The site on this BRCT domain-containing protein from Pseudomonadaceae poses a mixed chemical problem: a binder must accommodate charged side chains, exposed backbone and hydrophobic groups spread over loops, strands and helices. The binder here is a 126-residue nanobody, and each candidate carries one or more swaps made in the parent, the best design so far. All structures and effects on binding are computational predictions, not measurements.

Target sequence: MQPLRFIYQDAKDEVREWVIPRWTENTRYIQGRSEHDSLPRTFRKDRVLEYLEGAEQLLFDLAEPAPEPAPRAQLDSRPQILFTGFKSADRARLESKATEHGFRVMKNPGKSLVVLCIGYNAGPTKVEAARESGAFVVTEEQLDHLLLTGEVQC

Starting nanobody: QVQLVESGGGLVQPGGSLRLSCAASGSISGYSESGWYRQAPGKQRELVAHIDDYGRTKYADSVKGRFTISRDNAKNTVYLQMNSLKPEDTAVYYCNEQRIYGGGRGDGDGILLSSWGQGTQVTVSS

Predicted complex (target, then binder):
């Protein structure tokens, strides 16, 4: 995979060149991590001023504008994550990592849970409930991959 | 344990048809996009068909006119109708779902999550 290189104008009208060696995309967004960053970032395709290299690899290079996003009156739309079956030190470390990646760490499961990360002592009832609600059930190793790439293999 | 479950693959003679299904666990709410990808041995995974939240579709040139992607929101299921199958269509077919959430880093204010099913084998052979 060749790096994607582009000139991007952000919401503050600041213009920068970006080099993204690996990315996930849909019709409107590119999500990836520059080699100089520890965390991935999401880019709107409609804010790219010019593709310099690698654009032929994009699956969706002609995206129509998205509808206007919902007003900011929506409270917290971060993906919800819950950790179960971990010792307290491991749980604290993982919760901090998830927070750094923009996830909302929950104390209890709910209907809107997106990810359940299970450890050694995860109970089967909680795991099944998460699956029934549509949450991804992942191990710590699978979570690391998801946080870095945005991809989950079921 | 998986959120996306593919079904409908199998062995079929050239010229035959198959319908692949991708069922999502739970309810699909918010903005999502779905797609079918395939990977033949020794080759890279390639896009076959994609459908966005508004129902707009895209197809690989090699399947255009033969394959149709569709979505049934009541069943939380995405389908790939595969007609006029050829030996070149032999591959493992993967369902993909992409959701965007709030939060994240950057001015897009989002986190893109892309999930993949485990795949279903399609073999076209006489």
């Amino acid at each position: 995979m060749q790096p994607l290189r582009f000139i991007y104008q952000d919401a503050k009208d600041e213009v920068r060149e970006w080099v993204i060696p690996r990315w996930t995309e849909n019709t409107r967004y590119i999500q990836g991590r520059s080699e100089h960053d520890s965390l991935p970032r999401t880019f709107r395709k409609d804010r790219v001023l010019e593709y310099l290299e690698g654009a032929e690899q994009l699956l969706f290079d002609l995206a129509e504008p998205a509808p206007e996003p919902a007003p900011r009156a929506q409270l917290d739309s971060r993906p919800q994550i819950l950790f179960t079956g971990f010792k307290s030190a491991d749980r604290a470390r993982l919760e901090s990592k998830a927070t750094e990646h923009g996830f909302r760490v929950m104390k209890n499961p709910g209907k809107s849970l997106v990810v359940l990360c299970i450890g050694y002592n995860a109970g089967p009832t909680k795991v099944e409930a998460a699956r029934e609600s549509g949450a991804f059930v992942v191990t710590e190793e699978q979570l690391d991959h998801l946080l870095l790439t945005g991809e989950v293999q079921c | 344990q998986v959120q996306l479950v593919e079904s409908g693959g199998g062995l079929v003679q050239p010229g035959g048809s198959l319908r692949l299904s991708c069922a999502a666990s739970g309810s699909i709410s918010g903005y999502s996009e779905s797609g079918w990808y395939r990977q033949a041995p020794g080759k890279q995974r390639e896009l076959v068909a994609h459908i966005d939240d508004y129902g707009r579709t895209k197809y690989a040139d090699s399947v255009k006119g033969r394959f149709t992607i569709s979505r049934d929101n009541a069943k939380n299921t995405v389908y790939l109708q595969m007609n006029s199958l050829k030996p070149e269509d032999t591959a493992v077919y993967y369902c993909n779902e992409q959701r965007i959430y709030g939060g994240g880093r950057g001015d897009g204010d989002g986190i893109l999550l892309s999930s993949w099913g485990q795949g279903t084998q399609v073999t076209v052979s006489s």

Numbering is sequential along each chain, not by an antibody scheme, and residues belong to the binder unless marked as the target's.

The first candidate carries Leu112→Asp in CDR3, where leucine lies against target Thr24, Glu25 and Gln31. It is annotated as strongly lowering predicted affinity, and no reliable bound arrangement emerges. A carboxylate probably sacrifices nonpolar contact while crowding the negative charge of target Glu25.

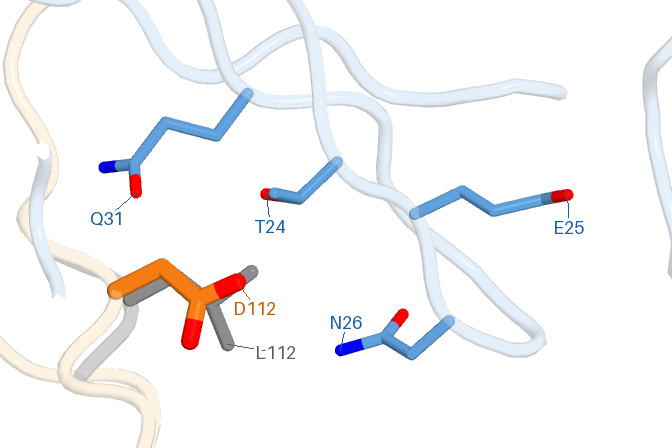
Leu112→Asp, with the old side chain gray, the new one orange, and target Thr24, Glu25, Asn26 and Gln31 blue. Only one of the repeated predictions is pictured each time, with dashes for its possible hydrogen bonds; the text goes by what most predictions agree on, which may be fewer bonds.

Leu112→Phe replaces the same leucine with an aromatic ring. The computed annotation is affinity-reducing. Phenylalanine keeps leucine's partners and adds target Asn26, but Trp116 loses a backbone hydrogen bond to target Val152, suggesting that the extra bulk shifts the fit elsewhere.

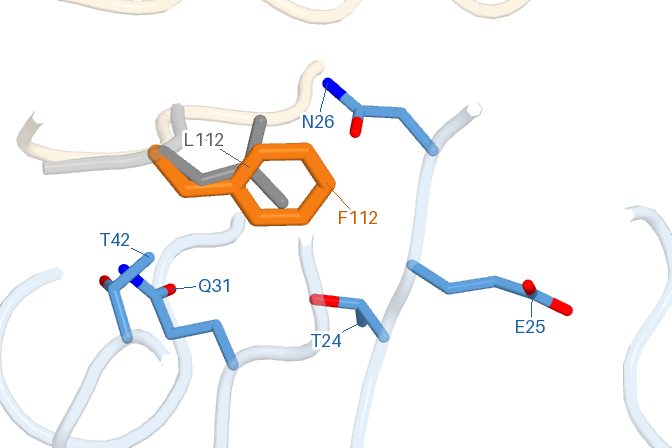
Leu112→Phe beside target Thr24, Glu25, Asn26 and Gln31.

Gln98→Arg, Ile100→Val and Asp107→Glu come together in CDR3. Gln98 hydrogen-bonds to the backbone of target Glu25, Ile100 touches target Tyr29, and Asp107 sits near target Asp10 and Arg47. In the modelled evaluation, the trio hurts binding severely. No credible complex is obtained, and no single swap can be blamed.

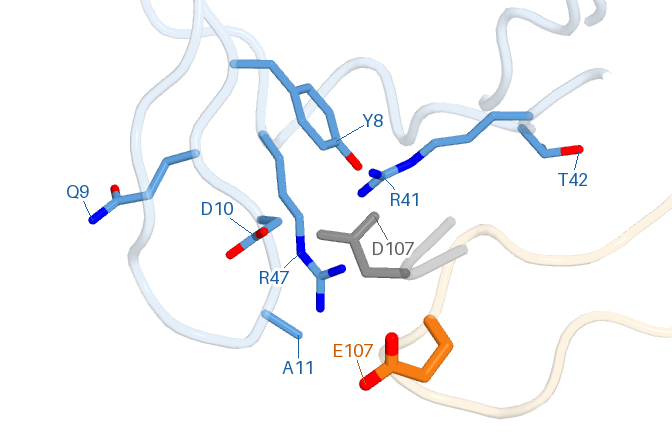
Asp107→Glu near target Asp10, Thr42 and Arg47.

Asp109→Ser changes a CDR3 residue with no stable target contact. With this swap, the predicted complex seems more tightly bound, and the candidate becomes the parent. Serine rests against target Thr42 and hydrogen-bonds to its backbone, so a small, neutral side chain may settle more easily along this strand.

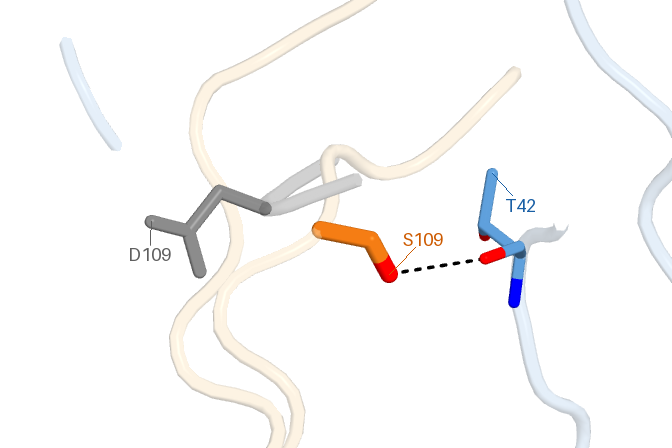
Asp109→Ser beside target Thr42.

Lys58→Asn shortens a CDR2 side chain that hydrogen-bonds to the backbone of target Leu59. Should it be adopted, the target is expected to be held far more weakly. Asparagine only grazes target Phe60, apparently lacking the reach to replace lysine's bond.

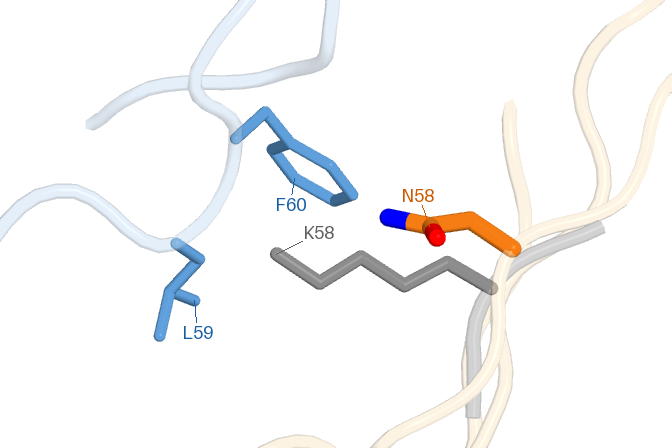
Lys58→Asn near target Leu59 and Phe60.

Glu33→His alters a CDR1 residue that touches target Asn26 and hydrogen-bonds to both backbone and side chain of target Thr27. In prediction, this variant looks like a much worse binder than the parent. It has no dependable placement, plausibly because an imidazole cannot reproduce the carboxylate's paired bonds.

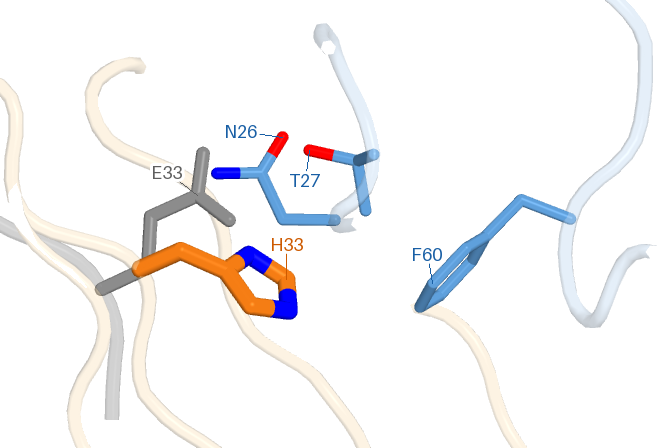
Glu33→His with target Asn26, Thr27 and Phe60.

Ile28→Ser and Ser29→Asp, at CDR1 positions without lasting target contacts, accompany Ser109→Asp, which removes the serine bonded to target Thr42. The candidate is annotated as lowering predicted affinity. Asp109 now touches target Arg44 and forms a salt bridge with target Arg47. The result fits a preference for serine, although the CDR1 swaps may contribute.

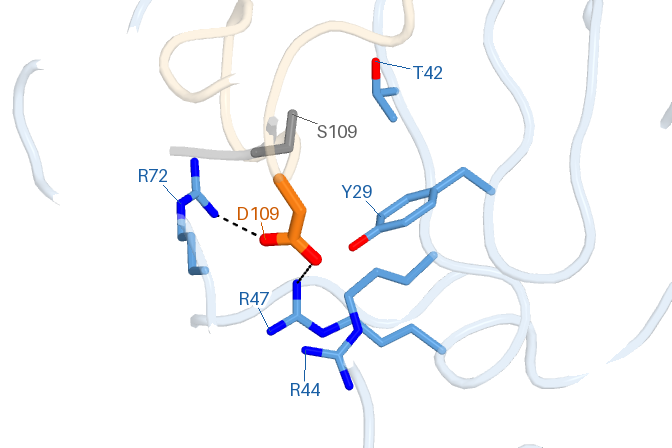
Ser109→Asp among target Thr42, Arg44 and Arg47.

His50→Leu replaces a CDR2 ring that rests on target Phe60. The computed annotation is sharply affinity-reducing, with no trustworthy bound structure. Histidine's flat shape or polarity may supply something that an aliphatic group cannot.

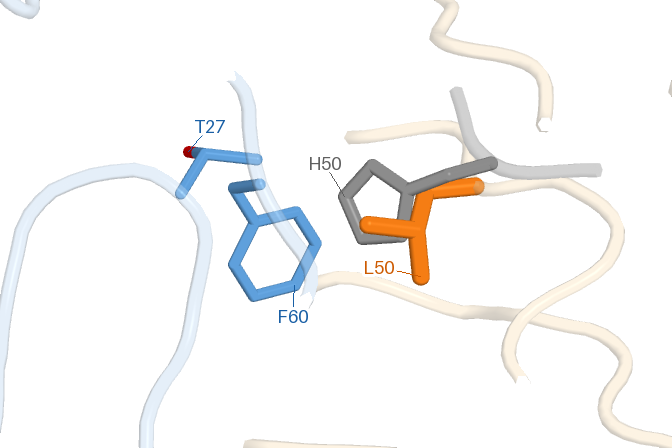
His50→Leu near target Thr27 and Phe60.

Ile111→Tyr enlarges a CDR3 residue touching target Pro79 and Gly102. As modelled, it neither helps nor hurts binding, and isoleucine stays. Tyrosine contacts target Pro79, Phe103 and Gly150 and bonds to the backbone of target Leu146, but hydrogen bonds lost elsewhere may offset these gains.

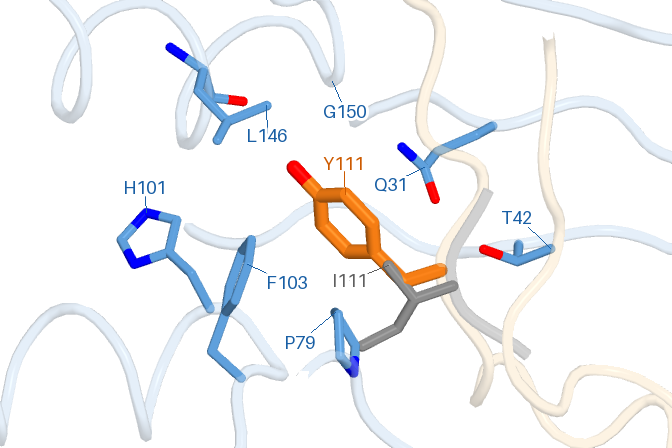
Ile111→Tyr with target Pro79, Phe103, Leu146 and Gly150.

Ser114→Thr adds a methyl group where the CDR3 backbone pairs with that of target Gly150 and Val152. With it, the modelled complex seems more tightly bound, and the swap is carried forward. The pairing persists, while Gly104 and Gly106 gain backbone bonds to target Arg44 and Ala11, respectively. Other bonds disappear, including that of Ser109 to target Thr42. Threonine's branching may favor an extended backbone, though the contacts alone do not explain the gain.

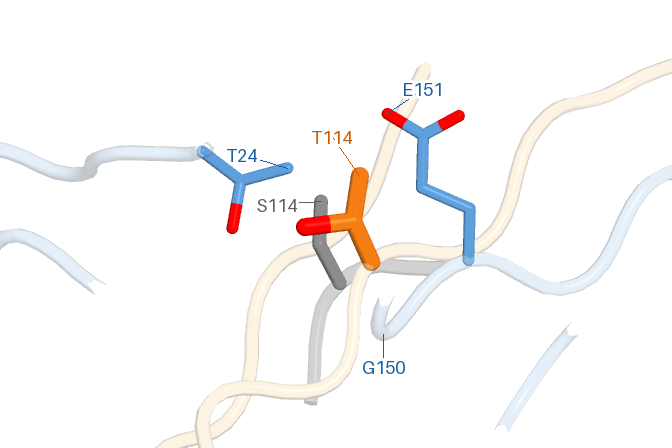
Ser114→Thr near target Thr24, Gly150 and Glu151.

Leu113→Gln puts an amide where CDR3 meets target Leu146. Should it be adopted, the predicted hold on the target will be far weaker. No convincing complex results, probably because a polar group is poorly accommodated on this hydrophobic patch.

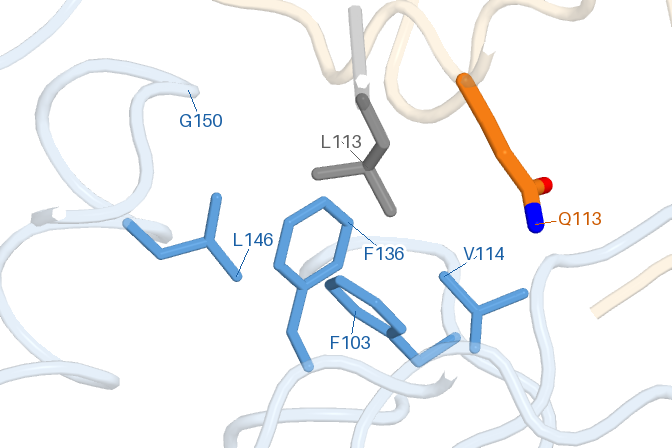
Leu113→Gln among target Phe103, Phe136 and Leu146.

His50→Val returns to the histidine lying against target Phe60. This variant looks like a far worse predicted binder than the parent. Valine touches target Thr27 and Phe60, but Lys58 loses its bond to target Leu59, and Trp116 its bond to target Val152. As with leucine, hydrophobicity alone seems insufficient here.

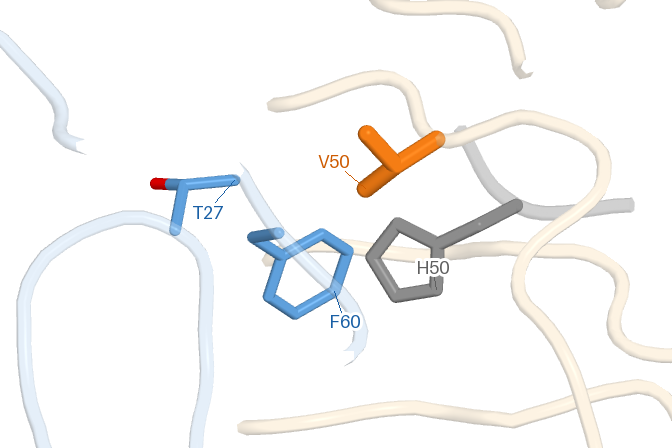
His50→Val beside target Thr27 and Phe60.

Tyr31→Glu, Asp52→Thr and Leu113→Ile span all three CDRs. In the parent, Tyr31 bonds to target Thr27 and leans on target Arg28, Asp52 just brushes target Thr27, and Leu113 contacts target Leu146. The candidate is annotated as enhancing predicted affinity and becomes the parent. Glu31 forms salt bridges with target Arg28 and Arg72 and a hydrogen bond with target Tyr29. Thr52 settles against target Thr27, while Ile113 keeps leucine's contact. Nearby, Tyr54 gains a bond to target Thr27, and Arg56 a salt bridge to target Glu64. Better charge pairing and a closer CDR2 fit may both help, but no swap can take sole credit.

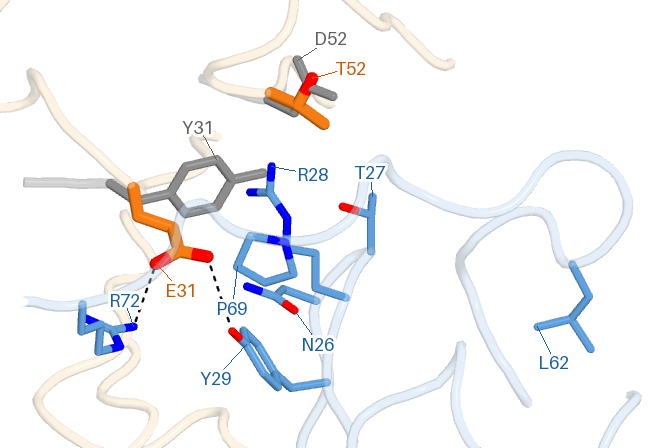
Tyr31→Glu and Asp52→Thr with target Thr27, Arg28, Tyr29 and Arg72.

Glu31→Asp shortens the acid that bridges target Arg28 and Arg72. The computed annotation is affinity-neutral, and glutamate is retained. Aspartate makes no persistent target contact, which suggests that those salt bridges contribute little net stability, perhaps because water competes for the charges.

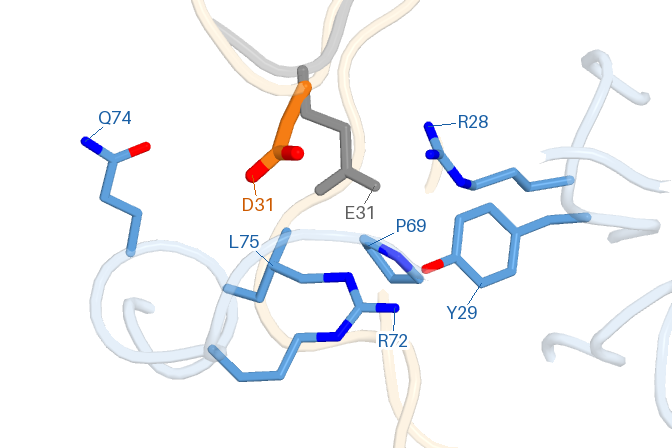
Glu31→Asp near target Arg28, Tyr29 and Arg72.

Glu31→Tyr, Gln98→Met and Gly106→Asp replace that same acid, the amide bonded to target Glu25, and a CDR3 glycine paired with the backbone of target Ala11. Evaluated computationally, they hurt binding greatly. Tyr31 regains its earlier contacts, Met98 touches target Asn26 without glutamine's hydrogen bond, and Asp106 forms salt bridges with target Arg44 and Arg47. The new charge pairs apparently cannot compensate for lost bonds to the target backbone, though the individual effects are unresolved.

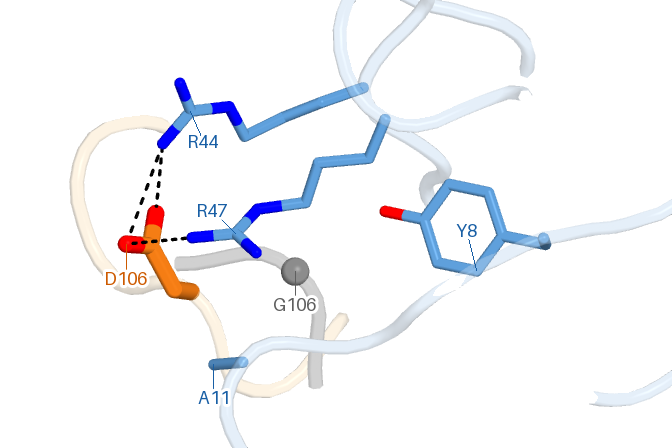
Gly106→Asp among target Ala11, Arg44 and Arg47.

Tyr101→Gln removes a CDR3 ring lying across target Pro79 and Val114. With this swap, the predicted complex seems much more loosely bound. Glutamine keeps only the valine contact, and Gly104 and Gly106 lose their backbone bonds to the target. The ring probably both covers nonpolar surface and positions the loop.

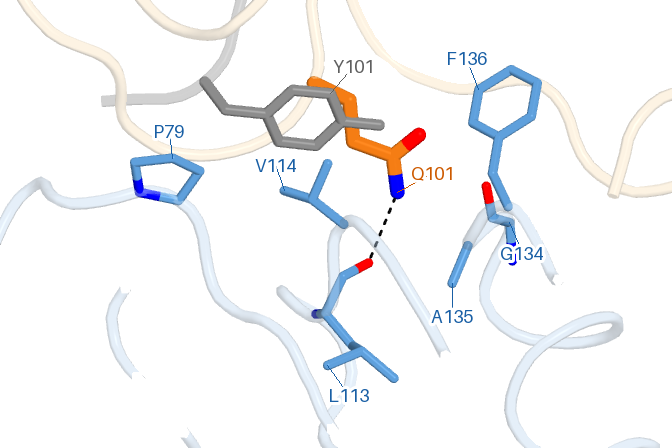
Tyr101→Gln beside target Pro79, Val114 and Phe136.

Thr52→Asn, Gly104→Phe and Leu112→Phe are made together. Thr52 touches target Thr27, the Gly104 backbone bonds to target Arg44, and Leu112 meets target Glu25, Asn26 and Gln31. Should these swaps be adopted, the target is expected to be held much more weakly. Asn52 bonds to target Thr27 as Tyr54 loses that bond, Phe104 merely skims target Thr42, and Phe112 extends to target Thr24 and Tyr29. Added bulk may disturb CDR3, consistent with the earlier result for Leu112→Phe alone.

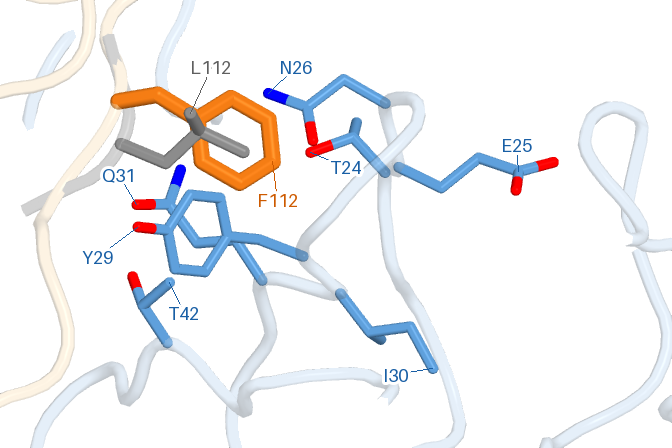
Leu112→Phe with target Thr24, Glu25, Tyr29 and Gln31.

The best design overall therefore carries Tyr31→Glu, Asp52→Thr, Asp109→Ser, Leu113→Ile and Ser114→Thr. It is predicted to bind far better than the starting nanobody, and its interface is modelled with confidence.

Final sequence: QVQLVESGGGLVQPGGSLRLSCAASGSISGESESGWYRQAPGKQRELVAHITDYGRTKYADSVKGRFTISRDNAKNTVYLQMNSLKPEDTAVYYCNEQRIYGGGRGDGSGILITSWGQGTQVTVSS

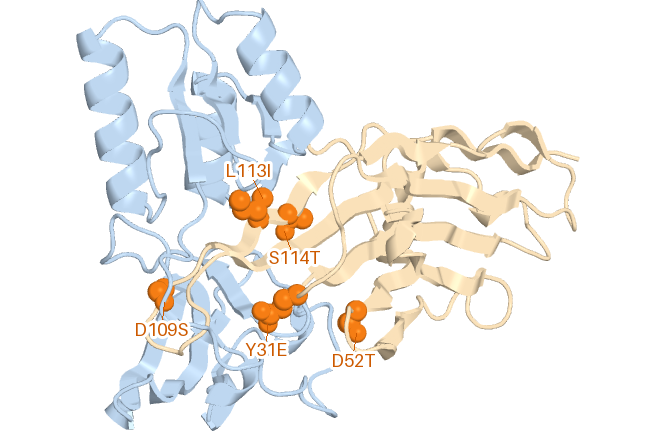
The final complex, with the target pale blue, the binder pale orange and side chains that differ from the start as orange spheres.

The predictions favor a CDR3 that combines nonpolar anchors with backbone hydrogen bonding: tyrosine at 101 over target Pro79 and Val114, leucine at 112, and leucine or isoleucine at 113 against target Leu146. Serine is preferred at 109 and threonine at 114, while 111 accepts isoleucine or tyrosine. Outside CDR3, they favor Glu33 bonded to target Thr27, His50 against target Phe60, and the long Lys58 side chain reaching target Leu59. Either acid serves at 31. Thr52, Gln98 and the glycines at 104 and 106 also appear suitable, though that evidence comes only from combined swaps.

The predictions disfavor an acid or a bulky ring at 112, glutamine at 101 or 113, aliphatic replacements at 50, and loss of the hydrogen bonds made by 33 and 58. They give little reason to trade these contacts for extra salt bridges to the target's arginines.